Fitting a nanobody to a Stenotrophomonas DUF4224 protein

How can a binder cover exposed aromatic and aliphatic side chains while also satisfying the charged groups beside them? That is the problem posed by this site on a DUF4224 domain-containing protein from an unclassified Stenotrophomonas, where a largely nonpolar helix face lies next to loops bearing acidic residues.

Target sequence: MNTPERRKPLDPALLREGLTPEQLKAVETLEYFGWSLRFVRRPLFRDPVPVLYDSTGSKYLVLNADGTLDESQTLKIRP

Starting nanobody (VHH), 117 residues: QLQLVESGGGLVQAGGSLRLSCTASGSTSIMGWFRQGPGKEREFVAYIVISGGTTYYADSVKGRFTISRDNAKNTLYLQMNSLKSEDTAVYYCAAIRNSPKTLILVWGKGTRVTVSS

The predicted pose of the binder on its target:
Amino acid sequence: MNTPERRKPLDPALLREGLTPEQLKAVETLEYFGWSLRFVRRPLFRDPVPVLYDSTGSKYLVLNADGTLDESQTLKIRP
Amino acid sequence: QLQLVESGGGLVQAGGSLRLSCTASGSTSIMGWFRQGPGKEREFVAYIVISGGTTYYADSVKGRFTISRDNAKNTLYLQMNSLKSEDTAVYYCAAIRNSPKTLILVWGKGTRVTVSS
């Protein structure tokens, strides 16, 4: 049985599609600190919401459309 | 404008210890240390998230370096123990903060650490 590739299903370029210029800058900055863009929430008729995880996968950062950190959601441990 | 001022660099013998400091002129969300050794690219060392105090270290320094913060002084520290020649570098304080319309990364000017045999 082949192991599913669930951890890396998306092309990094596809994750970046539709992100605002400010979000792209923030992703680059956070990646420099070792965080990685893991997925993007894409609600209909709304700006995308990038989600970055630390190297352990246990903590995350959420970006607003203007590329700032959403302080209310940032660094929560996944349930 | 956020300013970061490092201090504490110097010459130290291998196996020794040194403590770096970085004072920030304003609020930050994440602060960290990077370093650039001779002929090398700048590399991540450690960060601390100001809210909650979560820390993370590069594998090359884990167990030897400790990042911490004095909130009252708005000062970031890097305690470096068991220093090795490969730790020789210019160490840069870095901070990430929200600004009114974007996330910004600010760098200090760096402080030089030389580890001799």

Every structure and binding outcome here is computed, not measured. Numbering is sequential along each chain and follows no antibody scheme. Mutations are always in the binder, and each trial starts from the baseline, the best design so far, which only an improvement replaces.

Q: Binder Ile96 rests on target Thr29 and Phe33, while binder Asn98 touches target Thr68 and Leu69 and hydrogen-bonds to the Leu69 backbone and Glu71. Does Ile96→Ser/Asn98→Ile make a weaker binder?

A: Yes, it is predicted to be weaker, and no reliable complex emerges. Lost nonpolar contact, lost hydrogen bonds or both could be responsible.

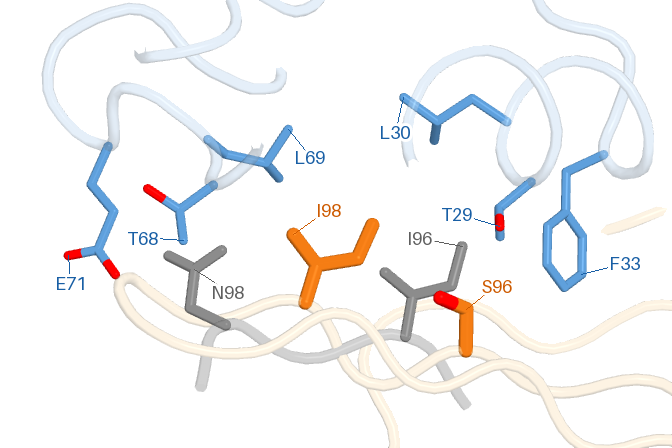
Ile96→Ser/Asn98→Ile, with old side chains gray, new ones orange, and target residues including Phe33, Leu69 and Glu71 blue. Each close-up shows one of several predicted models, with close polar atoms joined by dashes; the discussion ignores those that don't recur across predictions.

Q: Asn98→Val/Lys101→Asn replaces the same hydrogen-bonding asparagine and a lysine that grazes target Glu22, Asp66 and Thr68. Is complex formation favoured or disfavoured?

A: Disfavoured, in the prediction. The binder's placement is uncertain, though valine's inability to form side-chain hydrogen bonds is a plausible cause.

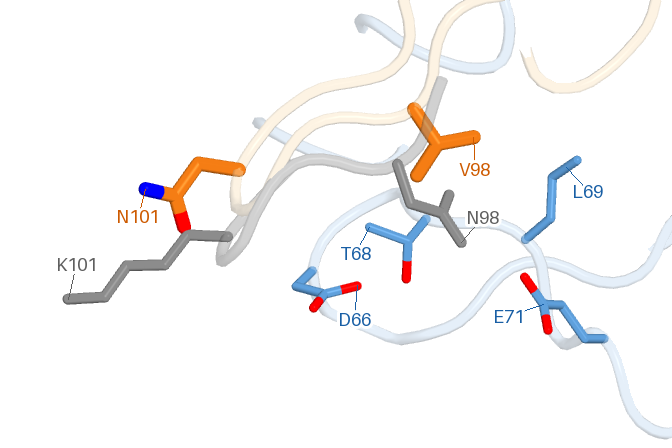
Asn98→Val/Lys101→Asn near target Asp66, Thr68, Leu69 and Glu71.

Q: Binder Ser29 hydrogen-bonds to target Glu71, and binder Leu103 lies against target Ala26, Leu30 and Leu69. Does Ser29→Asp/Leu103→Ile strengthen binding?

A: No, predicted binding stays about the same. Isoleucine keeps those partners and adds target Thr29 and Thr68, while aspartate brings a like charge near Glu71. The effects may cancel, or both may be small.

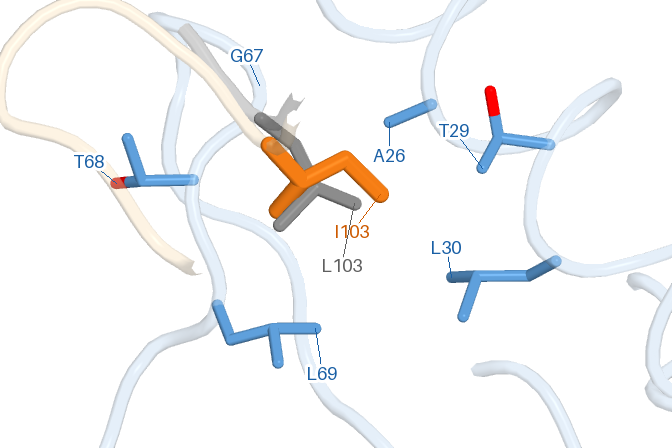
Leu103→Ile among target Ala26, Thr29, Leu30, Thr68 and Leu69.

Q: Binder Ser99 skims target Thr68, and binder Leu105 covers target Thr29 and Phe33. How does Ser99→Gly/Leu105→Ile affect affinity?

A: There is no discernible effect on computed affinity. Both positions keep their partners, which suggests tolerance of conservative changes. Binder Thr102 gains contact with target Glu22 and Lys25, while binder Ala94 leaves target Phe33.

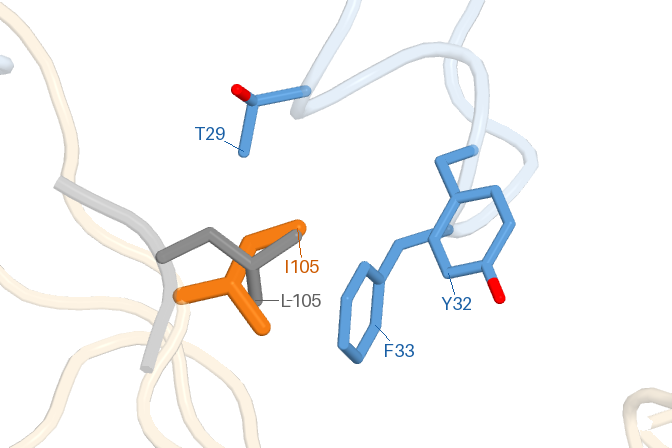
Leu105→Ile beside target Thr29, Tyr32 and Phe33.

Q: Tyr56→Val/Leu103→Pro replaces a tyrosine hydrogen-bonded to target Ser55 and the leucine on target Ala26, Leu30 and Leu69. Will the target be bound less tightly?

A: Yes, less tightly in the model, which yields no dependable pose. Valine lacks the hydroxyl and proline may distort the binder's loop, but their effects cannot be separated.

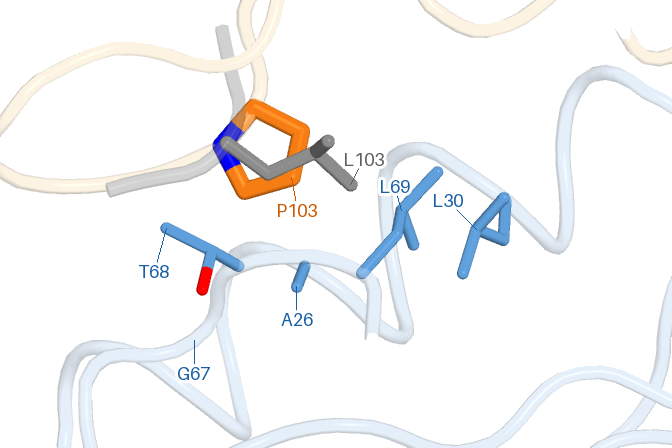
Leu103→Pro near target Ala26, Leu30 and Leu69.

Q: Binder Ile30 contacts target Phe33, and binder Gly52 has no consistent partner. Is Ile30→Phe/Gly52→Asp a gain, a loss or a wash?

A: A predicted gain, and both mutations enter the baseline. The ring spans target Leu30, Phe33, Trp35 and Leu61, and the aspartate forms a salt bridge with target Lys59. Fuller burial and charge pairing may both help. Binder Tyr47 and Tyr56 gain hydrogen bonds to the target's Phe33 backbone and Asp54, respectively, while binder Ser29 loses its bond to Glu71.

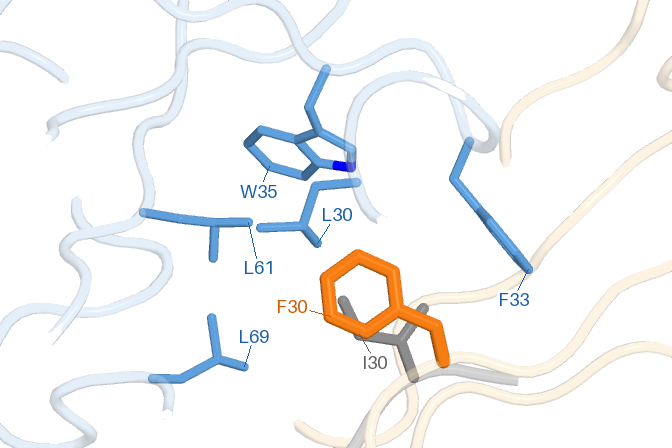
Ile30→Phe among target Leu30, Phe33, Trp35 and Leu61.

Q: Ile96→Ala/Lys101→Gly trims the isoleucine on target Thr29 and Phe33 and the lysine brushing target Asp66 and Thr68. Does it make a weaker binder?

A: No, predicted binding is essentially unchanged. Alanine keeps only Phe33, and glycine stays peripheral. New backbone hydrogen bonds from binder Thr102 and Leu103 to target Asp66 and Gly67 may compensate.

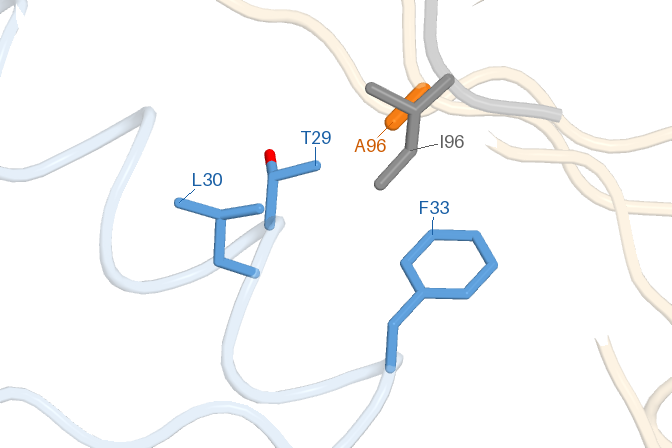
Ile96→Ala beside target Thr29, Leu30 and Phe33.

Q: Binder Tyr47 leans on target Phe33 and hydrogen-bonds to its backbone and to target Trp35. Does Tyr47→Met favour or disfavour complex formation?

A: Formation is strongly favoured in the prediction, and Met47 joins the baseline. Methionine gives up both hydrogen bonds and lies against both aromatic residues. A flexible nonpolar chain probably fits them better than a rigid ring with a hydroxyl.

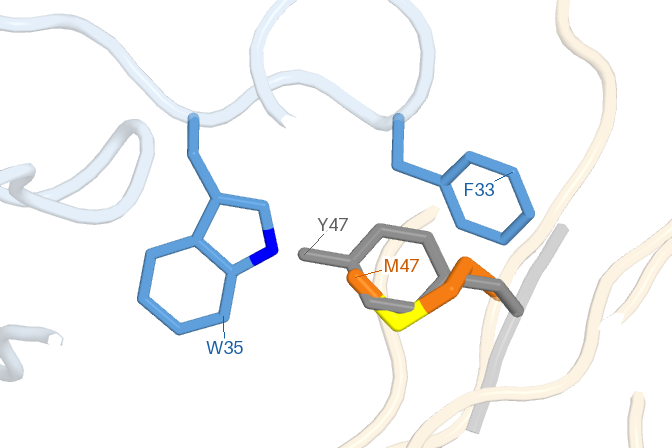
Tyr47→Met beside target Phe33 and Trp35.

Q: Binder Thr54 now touches and hydrogen-bonds to target Lys59, and binder Asn98 still bonds to target Leu69 and Glu71. Does Thr54→Glu/Asn98→Met strengthen binding?

A: No, modelled binding gets much weaker. Glutamate makes a salt bridge with Lys59, but methionine meets target Thr68, Leu69 and Glu71 without hydrogen bonds, and binder Met47 loses target Trp35. The added charge pair apparently cannot offset these losses.

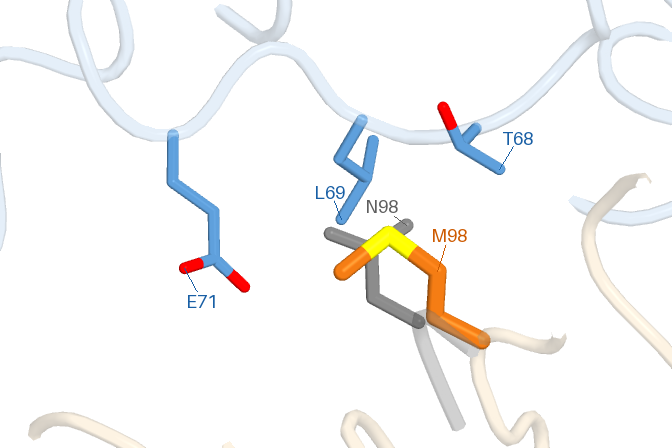
Asn98→Met near target Thr68, Leu69 and Glu71.

Q: Binder Met47 contacts target Phe33 and Trp35, and binder Asp52 pairs with target Lys59. What does Met47→Tyr/Asp52→Ser do to affinity?

A: Predicted affinity decreases sharply. Tyrosine recovers its hydrogen bonds, while serine finds no lasting partner. The earlier single mutation at position 47 suggests that tyrosine explains much of the drop, and the lost salt bridge may add to it.

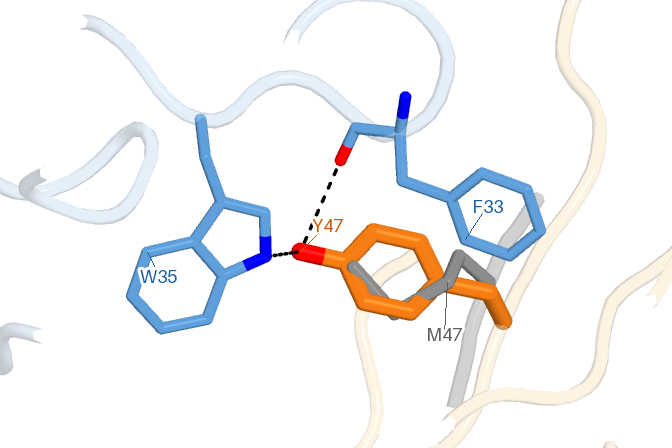
Met47→Tyr beside target Phe33 and Trp35.

Q: Asp52→Tyr/Leu103→Asn replaces the partner of target Lys59 and the leucine on target Ala26, Leu30 and Leu69. Will the target be held less tightly?

A: Yes, far less tightly by prediction. Tyrosine reaches target Thr74, Leu75 and the Glu71 backbone, while asparagine keeps Ala26 and bonds to the target's Gly67 backbone. These seem poor substitutes for a salt bridge and leucine's nonpolar packing.

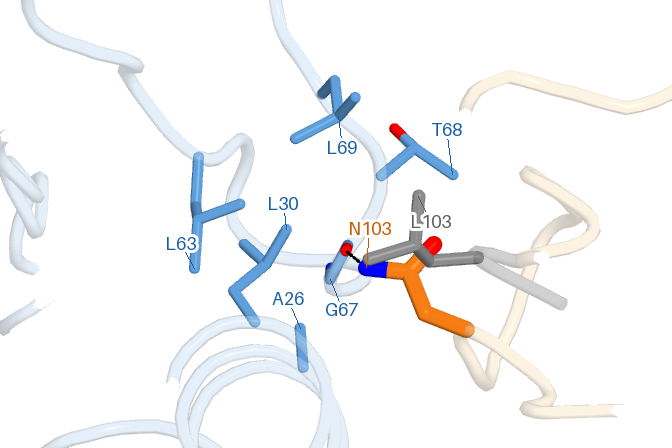
Leu103→Asn among target Ala26, Leu30, Gly67 and Leu69.

Q: Binder Gly32 and Ser99 only just reach target Phe33 and Thr68, respectively. A quick check on Gly32→Glu/Ser99→Lys: gain, loss or wash?

A: A large predicted loss, with no trustworthy structure to inspect. One possibility is that glutamate forces bulk and charge against the target's aromatic patch.

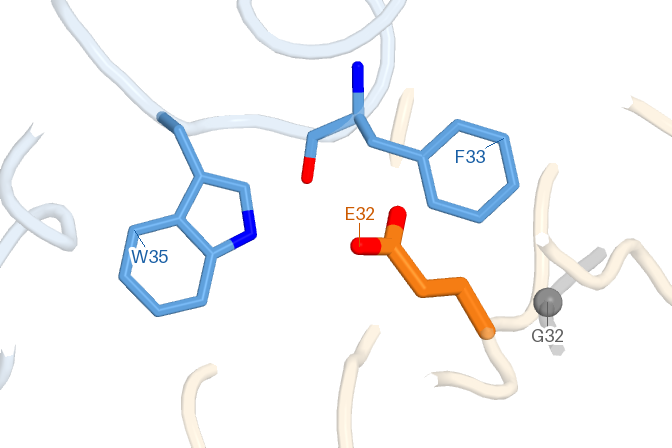
Gly32→Glu near target Phe33 and Trp35.

Q: Asn98→His changes only the residue that hydrogen-bonds to the target's Leu69 backbone and Glu71. Is the result a weaker binder?

A: Yes, it is computed to be weaker. Histidine touches target Thr68 and Leu69 but makes neither bond. Polarity alone seems insufficient without the geometry of asparagine's amide.

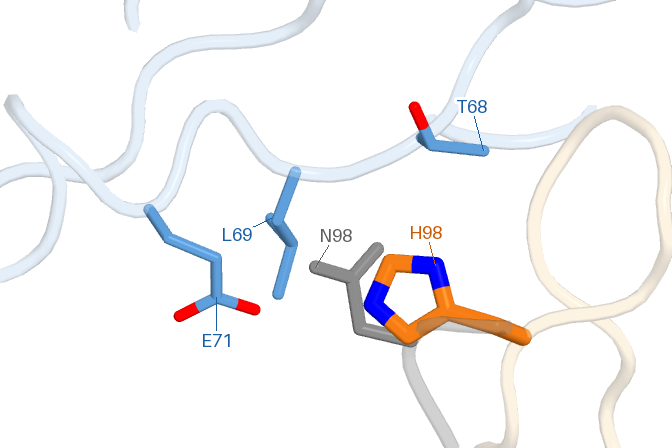
Asn98→His near target Thr68, Leu69 and Glu71.

Q: Binder Pro100 and Lys101 both graze target Asp66 and Thr68. Is complex formation favoured or disfavoured by Pro100→Glu/Lys101→Arg?

A: Neither; predicted formation is about the same. The new residues make equally faint contact, so their charges probably remain in water.

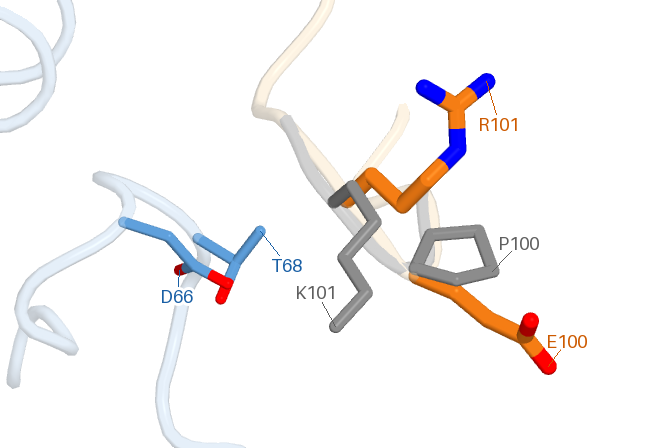
Pro100→Glu/Lys101→Arg near target Asp66 and Thr68.

Q: Binder Phe30 now nestles among target Leu30, Phe33, Trp35, Leu61 and Leu69. Does Phe30→Ile strengthen binding?

A: No, predicted binding gets weaker. Isoleucine reaches only Phe33, and binder Met47 and Tyr56 lose target Phe33 and Asp54, respectively. This isolates a benefit of the ring, most likely its reach across the nonpolar patch.

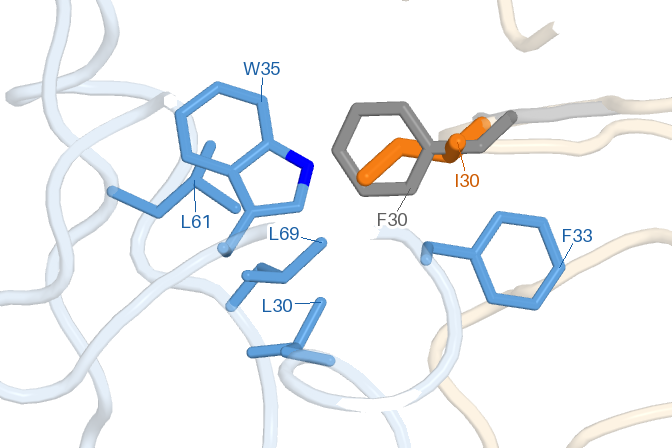
Phe30→Ile among target Leu30, Phe33, Trp35, Leu61 and Leu69.

Q: Binder Gly32 skims target Phe33, and binder Ile96 rests on target Thr29 and Phe33. What is the effect of Gly32→Ala/Ile96→Leu on affinity?

A: Computed affinity decreases. Alanine presses on Phe33 and leucine keeps isoleucine's partners, but binder Phe30 and Ala94 lose that ring, and binder Leu103 loses target Ala26. Crowding may displace the neighbours.

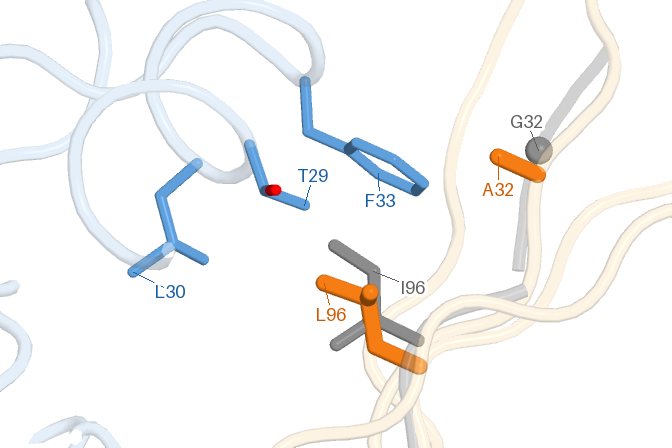
Gly32→Ala/Ile96→Leu beside target Thr29, Leu30 and Phe33.

Q: Gly32→Arg changes just the glycine next to target Phe33. Will the target be bound less tightly?

A: Yes, much less tightly in the model. Arginine contacts Phe33 and hydrogen-bonds to the backbone of target Tyr32 and Phe33, yet binder Phe34 and Leu105 lose target Phe33 and Thr29, respectively. There appears to be little room for a side chain here.

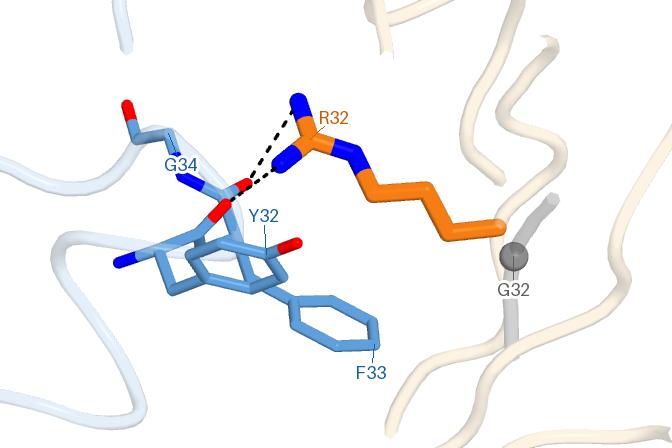
Gly32→Arg beside target Tyr32, Phe33 and Gly34.

Q: Binder Tyr56 lies against target Asp54 and hydrogen-bonds to it, while binder Thr102 brushes target Thr68. Is Tyr56→Ile/Thr102→Tyr a gain, a loss or a wash?

A: A large predicted loss. Isoleucine touches target Trp35 and Asp54 without the hydrogen bond, and binder Phe30 loses Trp35. The new tyrosine stays marginal, making position 56 the likelier cause.

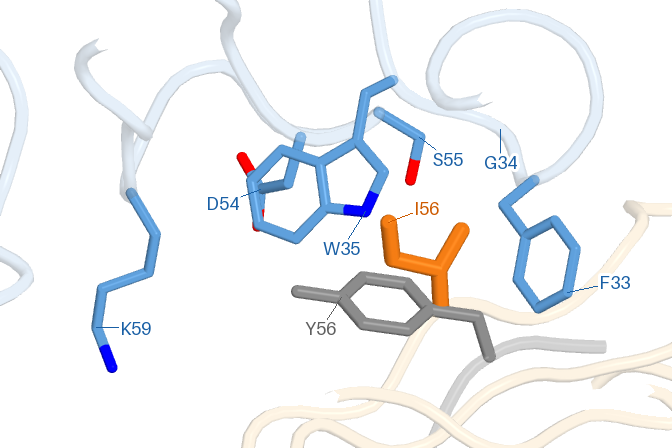
Tyr56→Ile near target Trp35, Asp54 and Ser55.

Q: Binder Ser29 now only grazes target Leu69, and binder Leu105 covers target Thr29 and Phe33. Does Ser29→Asn/Leu105→Phe make a weaker binder?

A: No, a stronger one by prediction, and it becomes the baseline. Asparagine hydrogen-bonds to target Glu71, and phenylalanine adds target Tyr32 to leucine's partners. Either mutation, or both, could supply the gain.

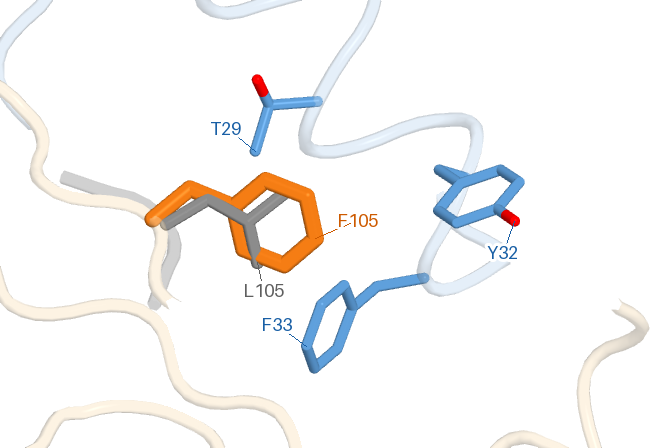
Leu105→Phe beside target Thr29, Tyr32 and Phe33.

The best design overall carries Ser29→Asn/Ile30→Phe/Tyr47→Met/Gly52→Asp/Leu105→Phe. It is predicted to bind far better than the start, with a confidently modelled interface.

Final sequence: QLQLVESGGGLVQAGGSLRLSCTASGSTNFMGWFRQGPGKEREFVAMIVISDGTTYYADSVKGRFTISRDNAKNTLYLQMNSLKSEDTAVYYCAAIRNSPKTLIFVWGKGTRVTVSS

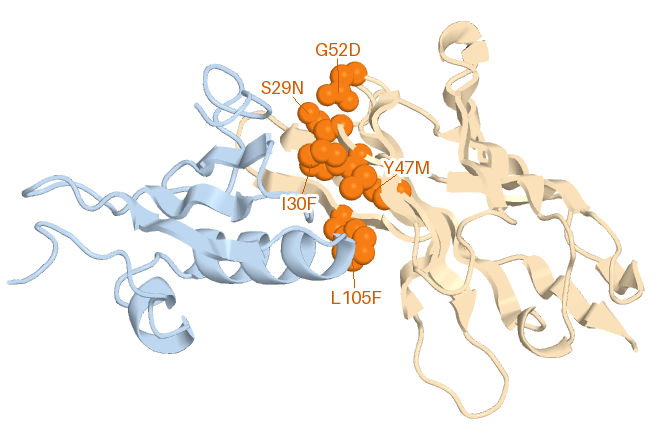
The final complex, with the target pale blue, the binder pale orange and side chains that differ from the start as orange spheres.

The predictions favour a close nonpolar fit around target Phe33. On the binder, that means an aromatic ring at 30, methionine over tyrosine at 47, and hydrophobic side chains at 103 and 105, supported by Phe34, Ala94, Ile96 and Trp107. Around this core they favour well-placed polar partners: binder Asn98 for the target's Leu69 backbone and Glu71 and, on the less direct evidence of paired mutations, binder Tyr56 for target Asp54, binder Asp52 for target Lys59 and binder Asn29 for target Glu71.

Binder positions 99 to 101 tolerate several changes without predicted benefit. The things to avoid are adding a side chain at 32, replacing the amide at 98 and, probably, putting proline or a polar residue at 103. Above all, the predictions disfavour new hydrogen bonds that come at the expense of packing on the target's aromatic patch.